# Designing a minibinder for a Bacteroidaceae DUF5043 domain-containing protein

Target sequence: MKTIFTFLFLSLCCNCIHLTAQTNYYPETKTFHENGYTYQCDVNKASMVSLYNAECTYYKTEQIDMTTGKRYEFTPGKPPLAREPYTKPQCFAIVNKAFPPEIKARINGRELTIVLYIESATGKIADVVFNFTTGKLAEIYTQVPVSVYREIEVELKKNVRFTPSAVGKKLNYIFMFWTQDPNVTIKSTPLTPGGQVDPDSTKDK

Starting binder: MKKYRLQDVDLSGMDPEDRFYYIQVRQILSSNPDVKIRVDDDEYVSIVDEDGNVFFRLPKSFVEKYVEEV

Structure prediction before any mutation:
Amino acid sequence: MKTIFTFLFLSLCCNCIHLTAQTNYYPETKTFHENGYTYQCDVNKASMVSLYNAECTYYKTEQIDMTTGKRYEFTPGKPPLAREPYTKPQCFAIVNKAFPPEIKARINGRELTIVLYIESATGKIADVVFNFTTGKLAEIYTQVPVSVYREIEVELKKNVRFTPSAVGKKLNYIFMFWTQDPNVTIKSTPLTPGGQVDPDSTKDK
Amino acid sequence: MKKYRLQDVDLSGMDPEDRFYYIQVRQILSSNPDVKIRVDDDEYVSIVDEDGNVFFRLPKSFVEKYVEEV
């Protein structure tokens, strides 16, 4: 008697877990009012989700050269961040650690876009924005609860410091982004060029 | 590989959604000049790396209006 009831109860619990694991948390533009933070989810016409802390400073603003007051023009060979071998591996490790194992098992090469807005004077991260589609292209990221993205934001802000170049120090903020399969990490080696221009070297699994 | 640039336009008075796309696309092109623009369907495009990883997805009409091949 008890054994039969235990088996049936376990079967029902497993089914509930499977249903919960396929929830789309980001079907439309909305605000997440959490304990201790507020997250904004913006969904555009193209079903691109932008997910971020509602208390952002620079997100959606134009990037300005503060010495001229004009729109920043990127110059090849003069990047706004100094080359550093360790900050990119740190970012990848933070994202890798934060993602639940059951989600990581289903990602299979699809990448999340992580966008940083960096204080030009200090190299501290001010804003973190996560971009992904809600369609078949990246739907797995819609099944990740907001608390995972919040953990990544907090850990990035806490642990990662960039070095602004002379060019970078002239800007109102520095913009950087990468894509990552959360299963992927990067070794901290001198062989990896620093800066934003080499995200492709990190696509190995 | 094709190169892309944004037309130099006055953002004041621009539709807020187009202004947002303009800012995002400008930053992506500045940060990664070797991106590809992939047509996904009749209405939408994706800005991708060489491996097809999506940086941003937006209306094709925006790209047709503001983005030039160089």

All structures and binding changes here are computational predictions, not experimental observations.

## The binder's first helix and its loops

Problem: Would Ile23Leu+Asp49Leu make the binder hold the target any differently from the starting design?

Solution: Yes, far more weakly, by prediction. Binder Ile23, in the first helix, rests against target Thr61, while binder Asp49, in a loop, only grazes target Thr179. The mutant cannot be placed reliably on the target, and neither mutation can be blamed alone. Both are dropped.

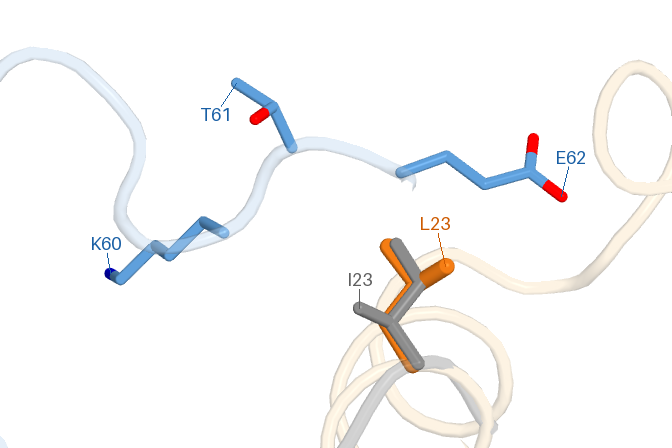
Ile23Leu overlaid on the earlier pose near target Lys60, Thr61 and Glu62, with the old side chain gray, the new one orange and target residues blue. Throughout, dashed lines are the polar contacts of just the one model drawn; the text follows the consensus of the predictions, so the two can differ.

Problem: Estimate whether Tyr21Arg improves, impairs or maintains binding.

Solution: It is predicted to impair binding severely. Binder Tyr21, on the same helix, lies against target Asn44, and with arginine no dependable complex emerges. A flexible, charged chain may be a poor substitute for the flat ring, especially near the positive target Lys45. Tyrosine stays.

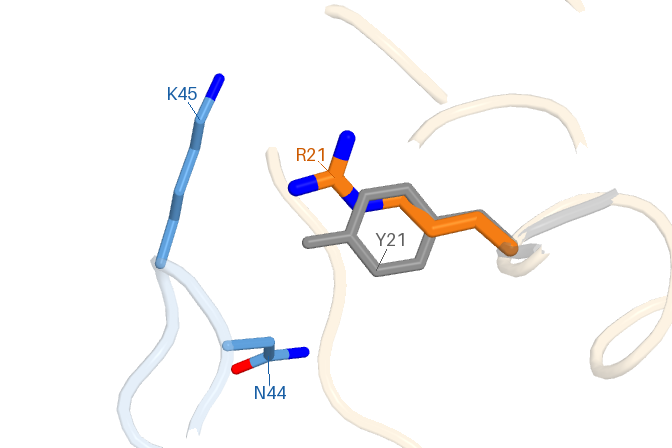
Tyr21Arg overlaid on the earlier pose, with target Asn44 and Lys45.

Problem: Is the Glu17Lys design a weaker or stronger partner for the target?

Solution: Much weaker, the prediction suggests. Glu17 on the binder's helix lies along target Lys45 and forms a salt bridge with it. Reversing the charge would turn attraction into repulsion, which plausibly explains why the mutant has no clear binding position. Glutamate stays.

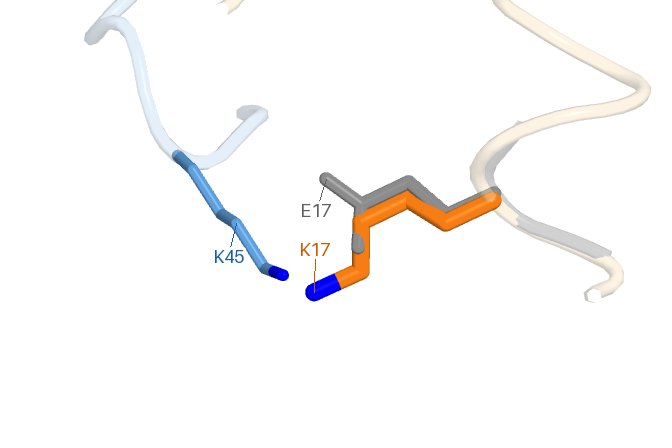
Glu17Lys overlaid on the earlier pose, with target Lys45.

Problem: Where does Asn32Ser land relative to the starting design?

Solution: Above it in predicted binding. In the loop after the binder's helix, asparagine and serine alike only brush target Phe177. Elsewhere, binder Arg57 gains packing against target Ala46, but the local contacts do not explain the improvement. Asn32Ser is carried forward.

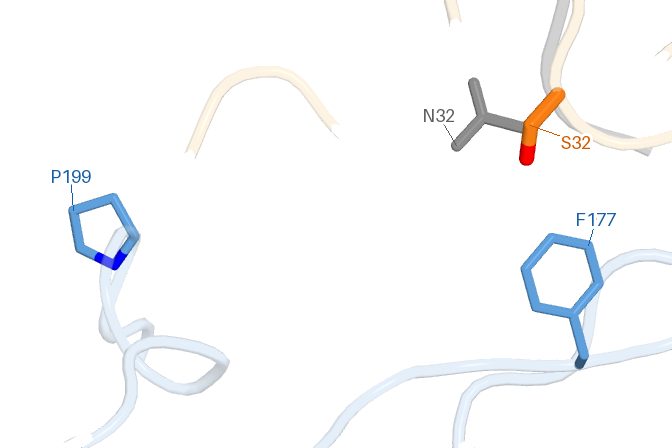
Asn32Ser, with target Phe177 and Pro199.

Problem: Would Arg26Glu change binding compared with the best design so far?

Solution: Yes, binding is expected to be far weaker. Arg26 on the binder's helix lies against target Arg71 despite their like charges, hydrogen bonds to the backbone of target Tyr72 and forms a salt bridge with target Glu73. The mutant yields no trustworthy arrangement, perhaps because glutamate cannot donate that hydrogen bond and would repel Glu73. Arginine stays.

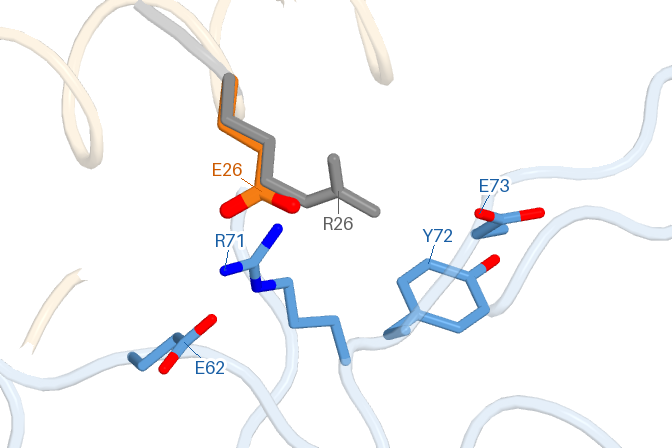
Arg26Glu overlaid on the earlier pose, with target Glu62, Arg71, Tyr72 and Glu73.

Problem: Estimate whether Ser31Ala improves, impairs or maintains binding.

Solution: It likely improves binding, according to the model. Both side chains sit on the binder's helix against target Phe175 and Phe177. Alanine has no hydroxyl to bury and favors helices, so it probably suits these nonpolar rings better. Binder Ser32 now settles against target Phe177, and binder Leu11 regains contact with target Glu62. Ser31Ala joins Asn32Ser.

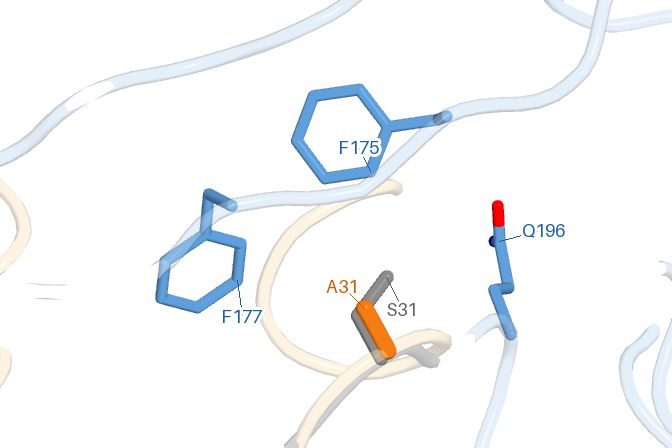
Ser31Ala, with target Phe175, Phe177 and Gln196.

Problem: Does Arg26Met make the binder a weaker or stronger partner?

Solution: A far weaker one, as modelled. In the best design so far, binder Arg26 lies against target Arg71 and hydrogen bonds to the backbone of target Tyr72. Methionine keeps much of the length and removes the like charge, yet gives no reliable complex. Arginine's polar tip thus seems to matter, and the mutation is dropped.

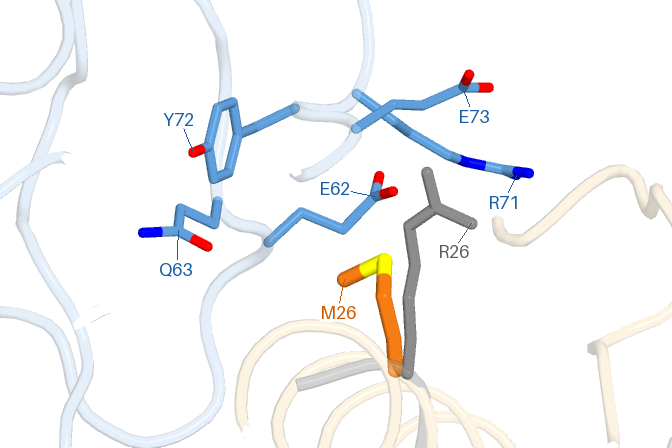
Arg26Met overlaid on the earlier pose, with target Glu62, Gln63, Arg71, Tyr72 and Glu73.

## The fourth strand, the early loop and the helix

Problem: Where does Arg57Val land relative to the best design so far?

Solution: Far below it in computed binding. Arg57, on the binder's fourth strand, contacts target Ala46, Met48 and Thr133 and hydrogen bonds to the Ala46 backbone. Its own backbone bonds to target Asn44. Valine keeps the Asn44 bond and the packing with Ala46 and Met48, but loses the Ala46 bond and the Thr133 contact, presumably for lack of reach.

Elsewhere, binder Ser30 meets target Phe74, binder Leu11 leaves target Glu62, and binder Asp49 nears the like-charged target Glu111. Arginine stays.

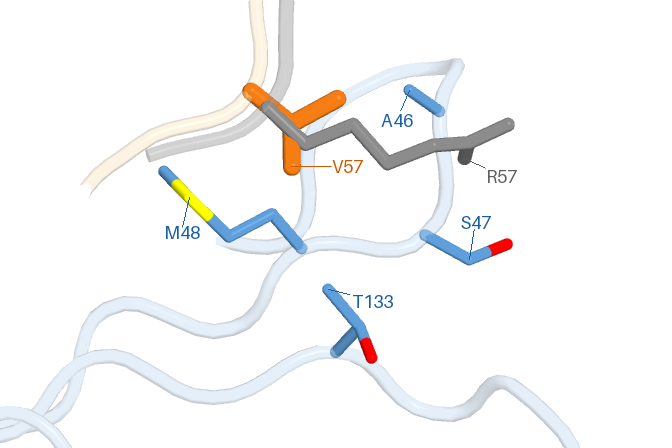
Arg57Val, with target Ala46, Ser47, Met48 and Thr133.

Problem: Would Val9Tyr leave the binder binding any differently?

Solution: No, predicted binding is essentially the same. This binder loop residue hydrogen bonds to target Arg71 through its backbone, which tyrosine also does. That probably explains why the bulkier side chain matters so little. The mutation is not kept.

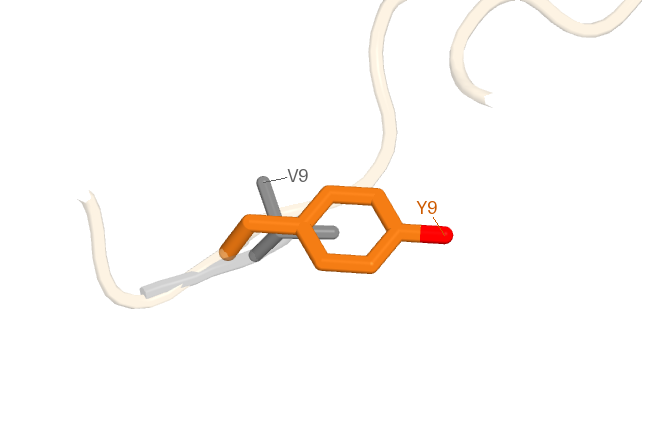
Val9Tyr, with no target residue close enough to be drawn.

Problem: Estimate whether Phe20Pro+Phe55Leu improves, impairs or maintains binding.

Solution: The pair is expected to impair binding greatly. On the binder's helix, proline keeps the contacts of Phe20 with target Tyr59 and Lys60. On its fourth strand, Leu55 still touches target Phe177 but no longer Thr179. The whole binder shifts: its Asp8 and Val9 lose their bonds to target Arg71, and its Glu17 packs against target Asn44 instead of Lys45. Binder Asp15 gains a salt bridge with target Lys45, and binder Tyr21 meets target Met48.

Proline may strain the helix and leucine may cover too little surface, but their effects cannot be separated. Both are dropped.

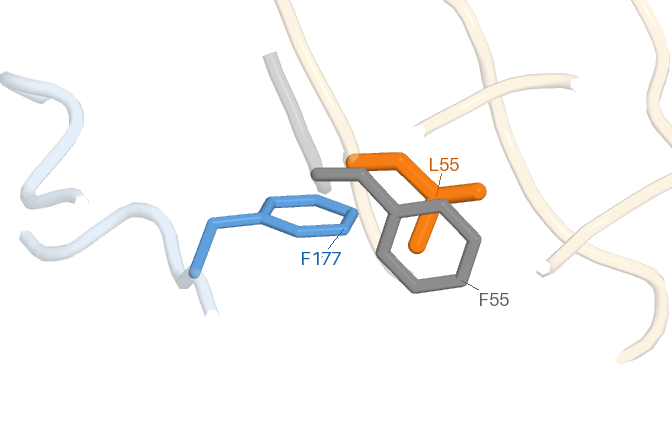
Phe55Leu near target Phe177, with the old binder overlaid on the new pose.

## Around the target's aromatic residues

Problem: Is the Ser32Val design a weaker or stronger partner for the target?

Solution: Weaker, by prediction. Valine touches target Phe177 from the binder's loop just as serine does, while binder Asp49 draws near the like-charged target Glu111. Since serine outperforms both polar asparagine and nonpolar valine, small size may be what counts here. Serine stays.

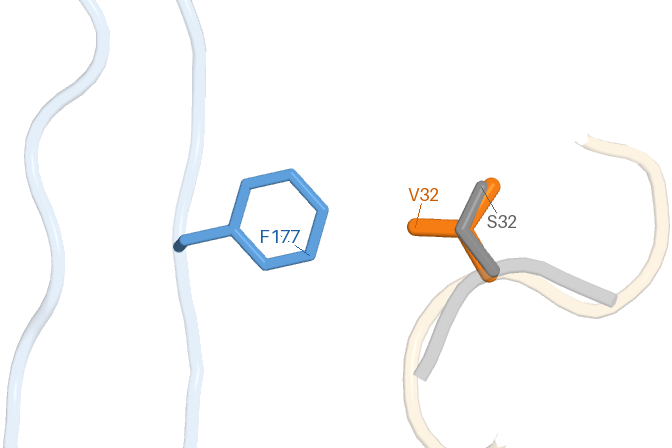
Ser32Val, with target Phe177.

Problem: Where does Gln27Lys+Phe56Tyr land relative to the best design so far?

Solution: Above it in modelled binding. Gln27, on the binder's helix, hydrogen bonds to target Tyr173 and touches target Phe175. Lysine keeps both contacts and adds hydrogen bonds to target Tyr117 and the backbones of target Tyr59 and Thr61, while lying against Tyr117 and Tyr173. On the binder's fourth strand, Tyr56 rests on target Met48 as phenylalanine does. Binder Gln24 and Ser30 gain bonds to the backbones of target Tyr59 and Phe74, respectively, and binder Ile23 leaves target Thr61.

Lysine seems well suited to this pocket, with its carbon chain beside rings and its amine among oxygen atoms, but no design tests either mutation alone. Both are carried forward.

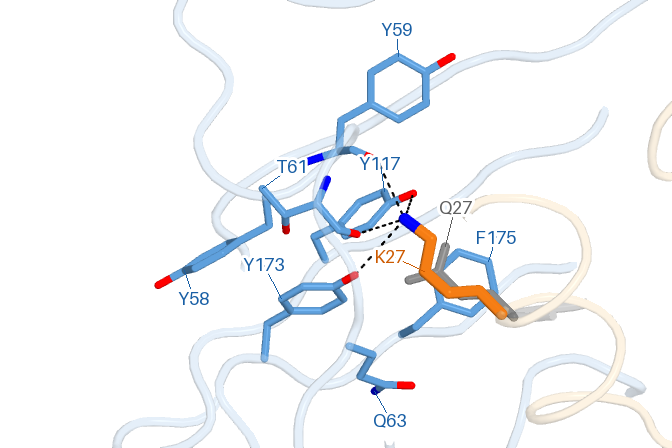
Gln27Lys, with target Tyr58, Tyr59, Thr61, Gln63, Tyr117, Tyr173 and Phe175.

Problem: Would Ser30Ala change how well the binder holds the target?

Solution: No, computed binding hardly differs. Ser30 on the binder's helix hydrogen bonds to the backbone of target Phe74, whereas alanine leans on target Tyr72. One contact may offset the other. Serine is retained.

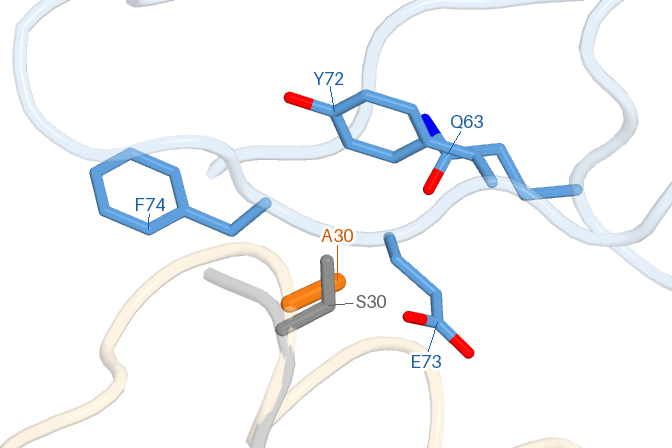
Ser30Ala, with target Gln63, Tyr72, Glu73 and Phe74.

## The target loops around Lys45 and Arg71

Problem: Estimate whether Tyr44Phe improves, impairs or maintains binding.

Solution: It is predicted to maintain binding. From the binder's third strand, either ring lies against target Lys45 and Ala46. Removing the hydroxyl costs a hydrogen bond to the Lys45 backbone, which apparently contributes little. Tyrosine is retained.

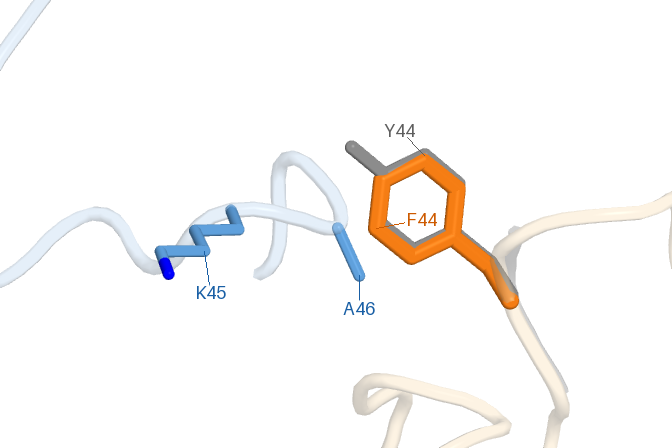
Tyr44Phe, with target Lys45 and Ala46.

Problem: With Ser31Ala and Gln27Lys+Phe56Tyr now in place, does Arg26Glu make a weaker or stronger partner?

Solution: Again far weaker, the model indicates. Binder Glu26 forms a salt bridge with target Arg71, but arginine's packing there and its bridge to target Glu73 disappear. Binder Val9 and Tyr22 lose their hydrogen bonds to Arg71, binder Leu11 moves from target Glu62 to Arg71, and binder Arg19 pairs with Glu62. The new charge pairs seem unable to make up for the disrupted network. Arginine stays.

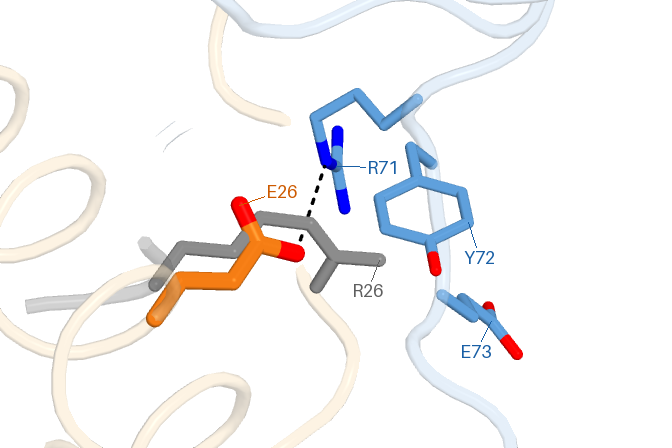
Arg26Glu, with target Arg71, Tyr72 and Glu73.

Problem: Where does Arg57Ile land relative to the best design so far?

Solution: Far below it in predicted binding. Binder Arg57 engages target Asn44, Ala46, Met48 and Thr133, whereas the mutant has no credible placement. Like valine, isoleucine is shorter than arginine and lacks a polar tip, so hydrophobic bulk alone appears insufficient. The mutation is dropped.

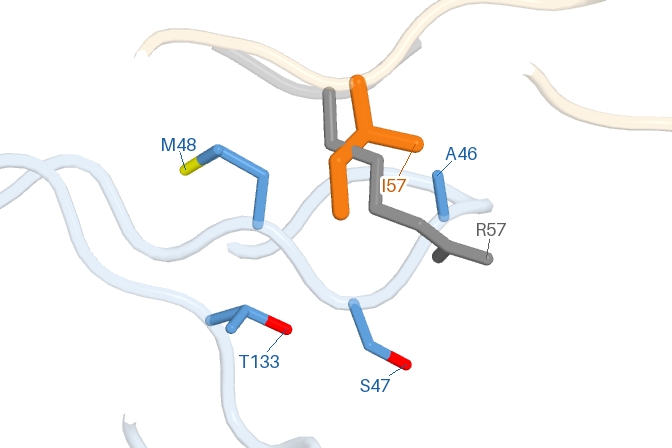
Arg57Ile overlaid on the earlier pose, with target Ala46, Ser47, Met48 and Thr133.

## The whole interface

The best design overall carries Gln27Lys+Ser31Ala+Asn32Ser+Phe56Tyr and is predicted to bind far better than the starting design, in a confidently modelled complex.

Its sequence: MKKYRLQDVDLSGMDPEDRFYYIQVRKILSASPDVKIRVDDDEYVSIVDEDGNVFYRLPKSFVEKYVEEV

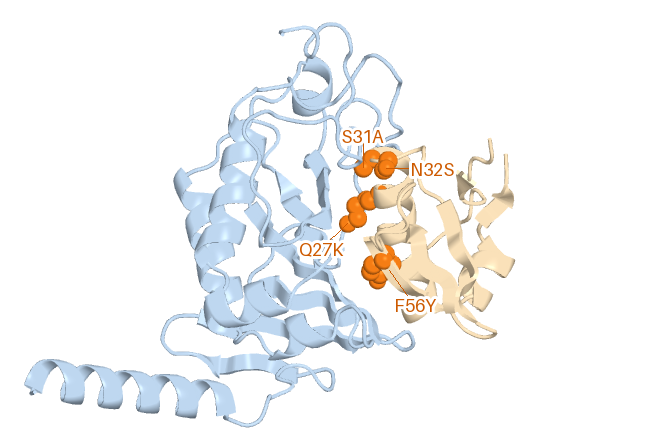
The final complex, with the target pale blue, the binder pale orange and side chains that differ from the start as orange spheres.

The predictions favor a binder with arginine at 26, beside target Arg71 and Glu73, and at 57, reaching target Ala46 and Thr133. They also favor glutamate at 17 opposite target Lys45 and tyrosine at 21 against target Asn44. Next to target Phe175 and Phe177, small side chains do best: alanine at 31 and serine at 32. Lysine at 27, among the target's tyrosines, is favored together with tyrosine at 56. Binder positions 9, 30 and 44 tolerate the mutations tried.

The predictions argue against reversing the charge at binder position 17 or 26, replacing Arg26 or Arg57 with a hydrophobic residue, placing arginine at 21 or enlarging residue 32. They also disfavor Ile23Leu+Asp49Leu and Phe20Pro+Phe55Leu, each judged only as a pair.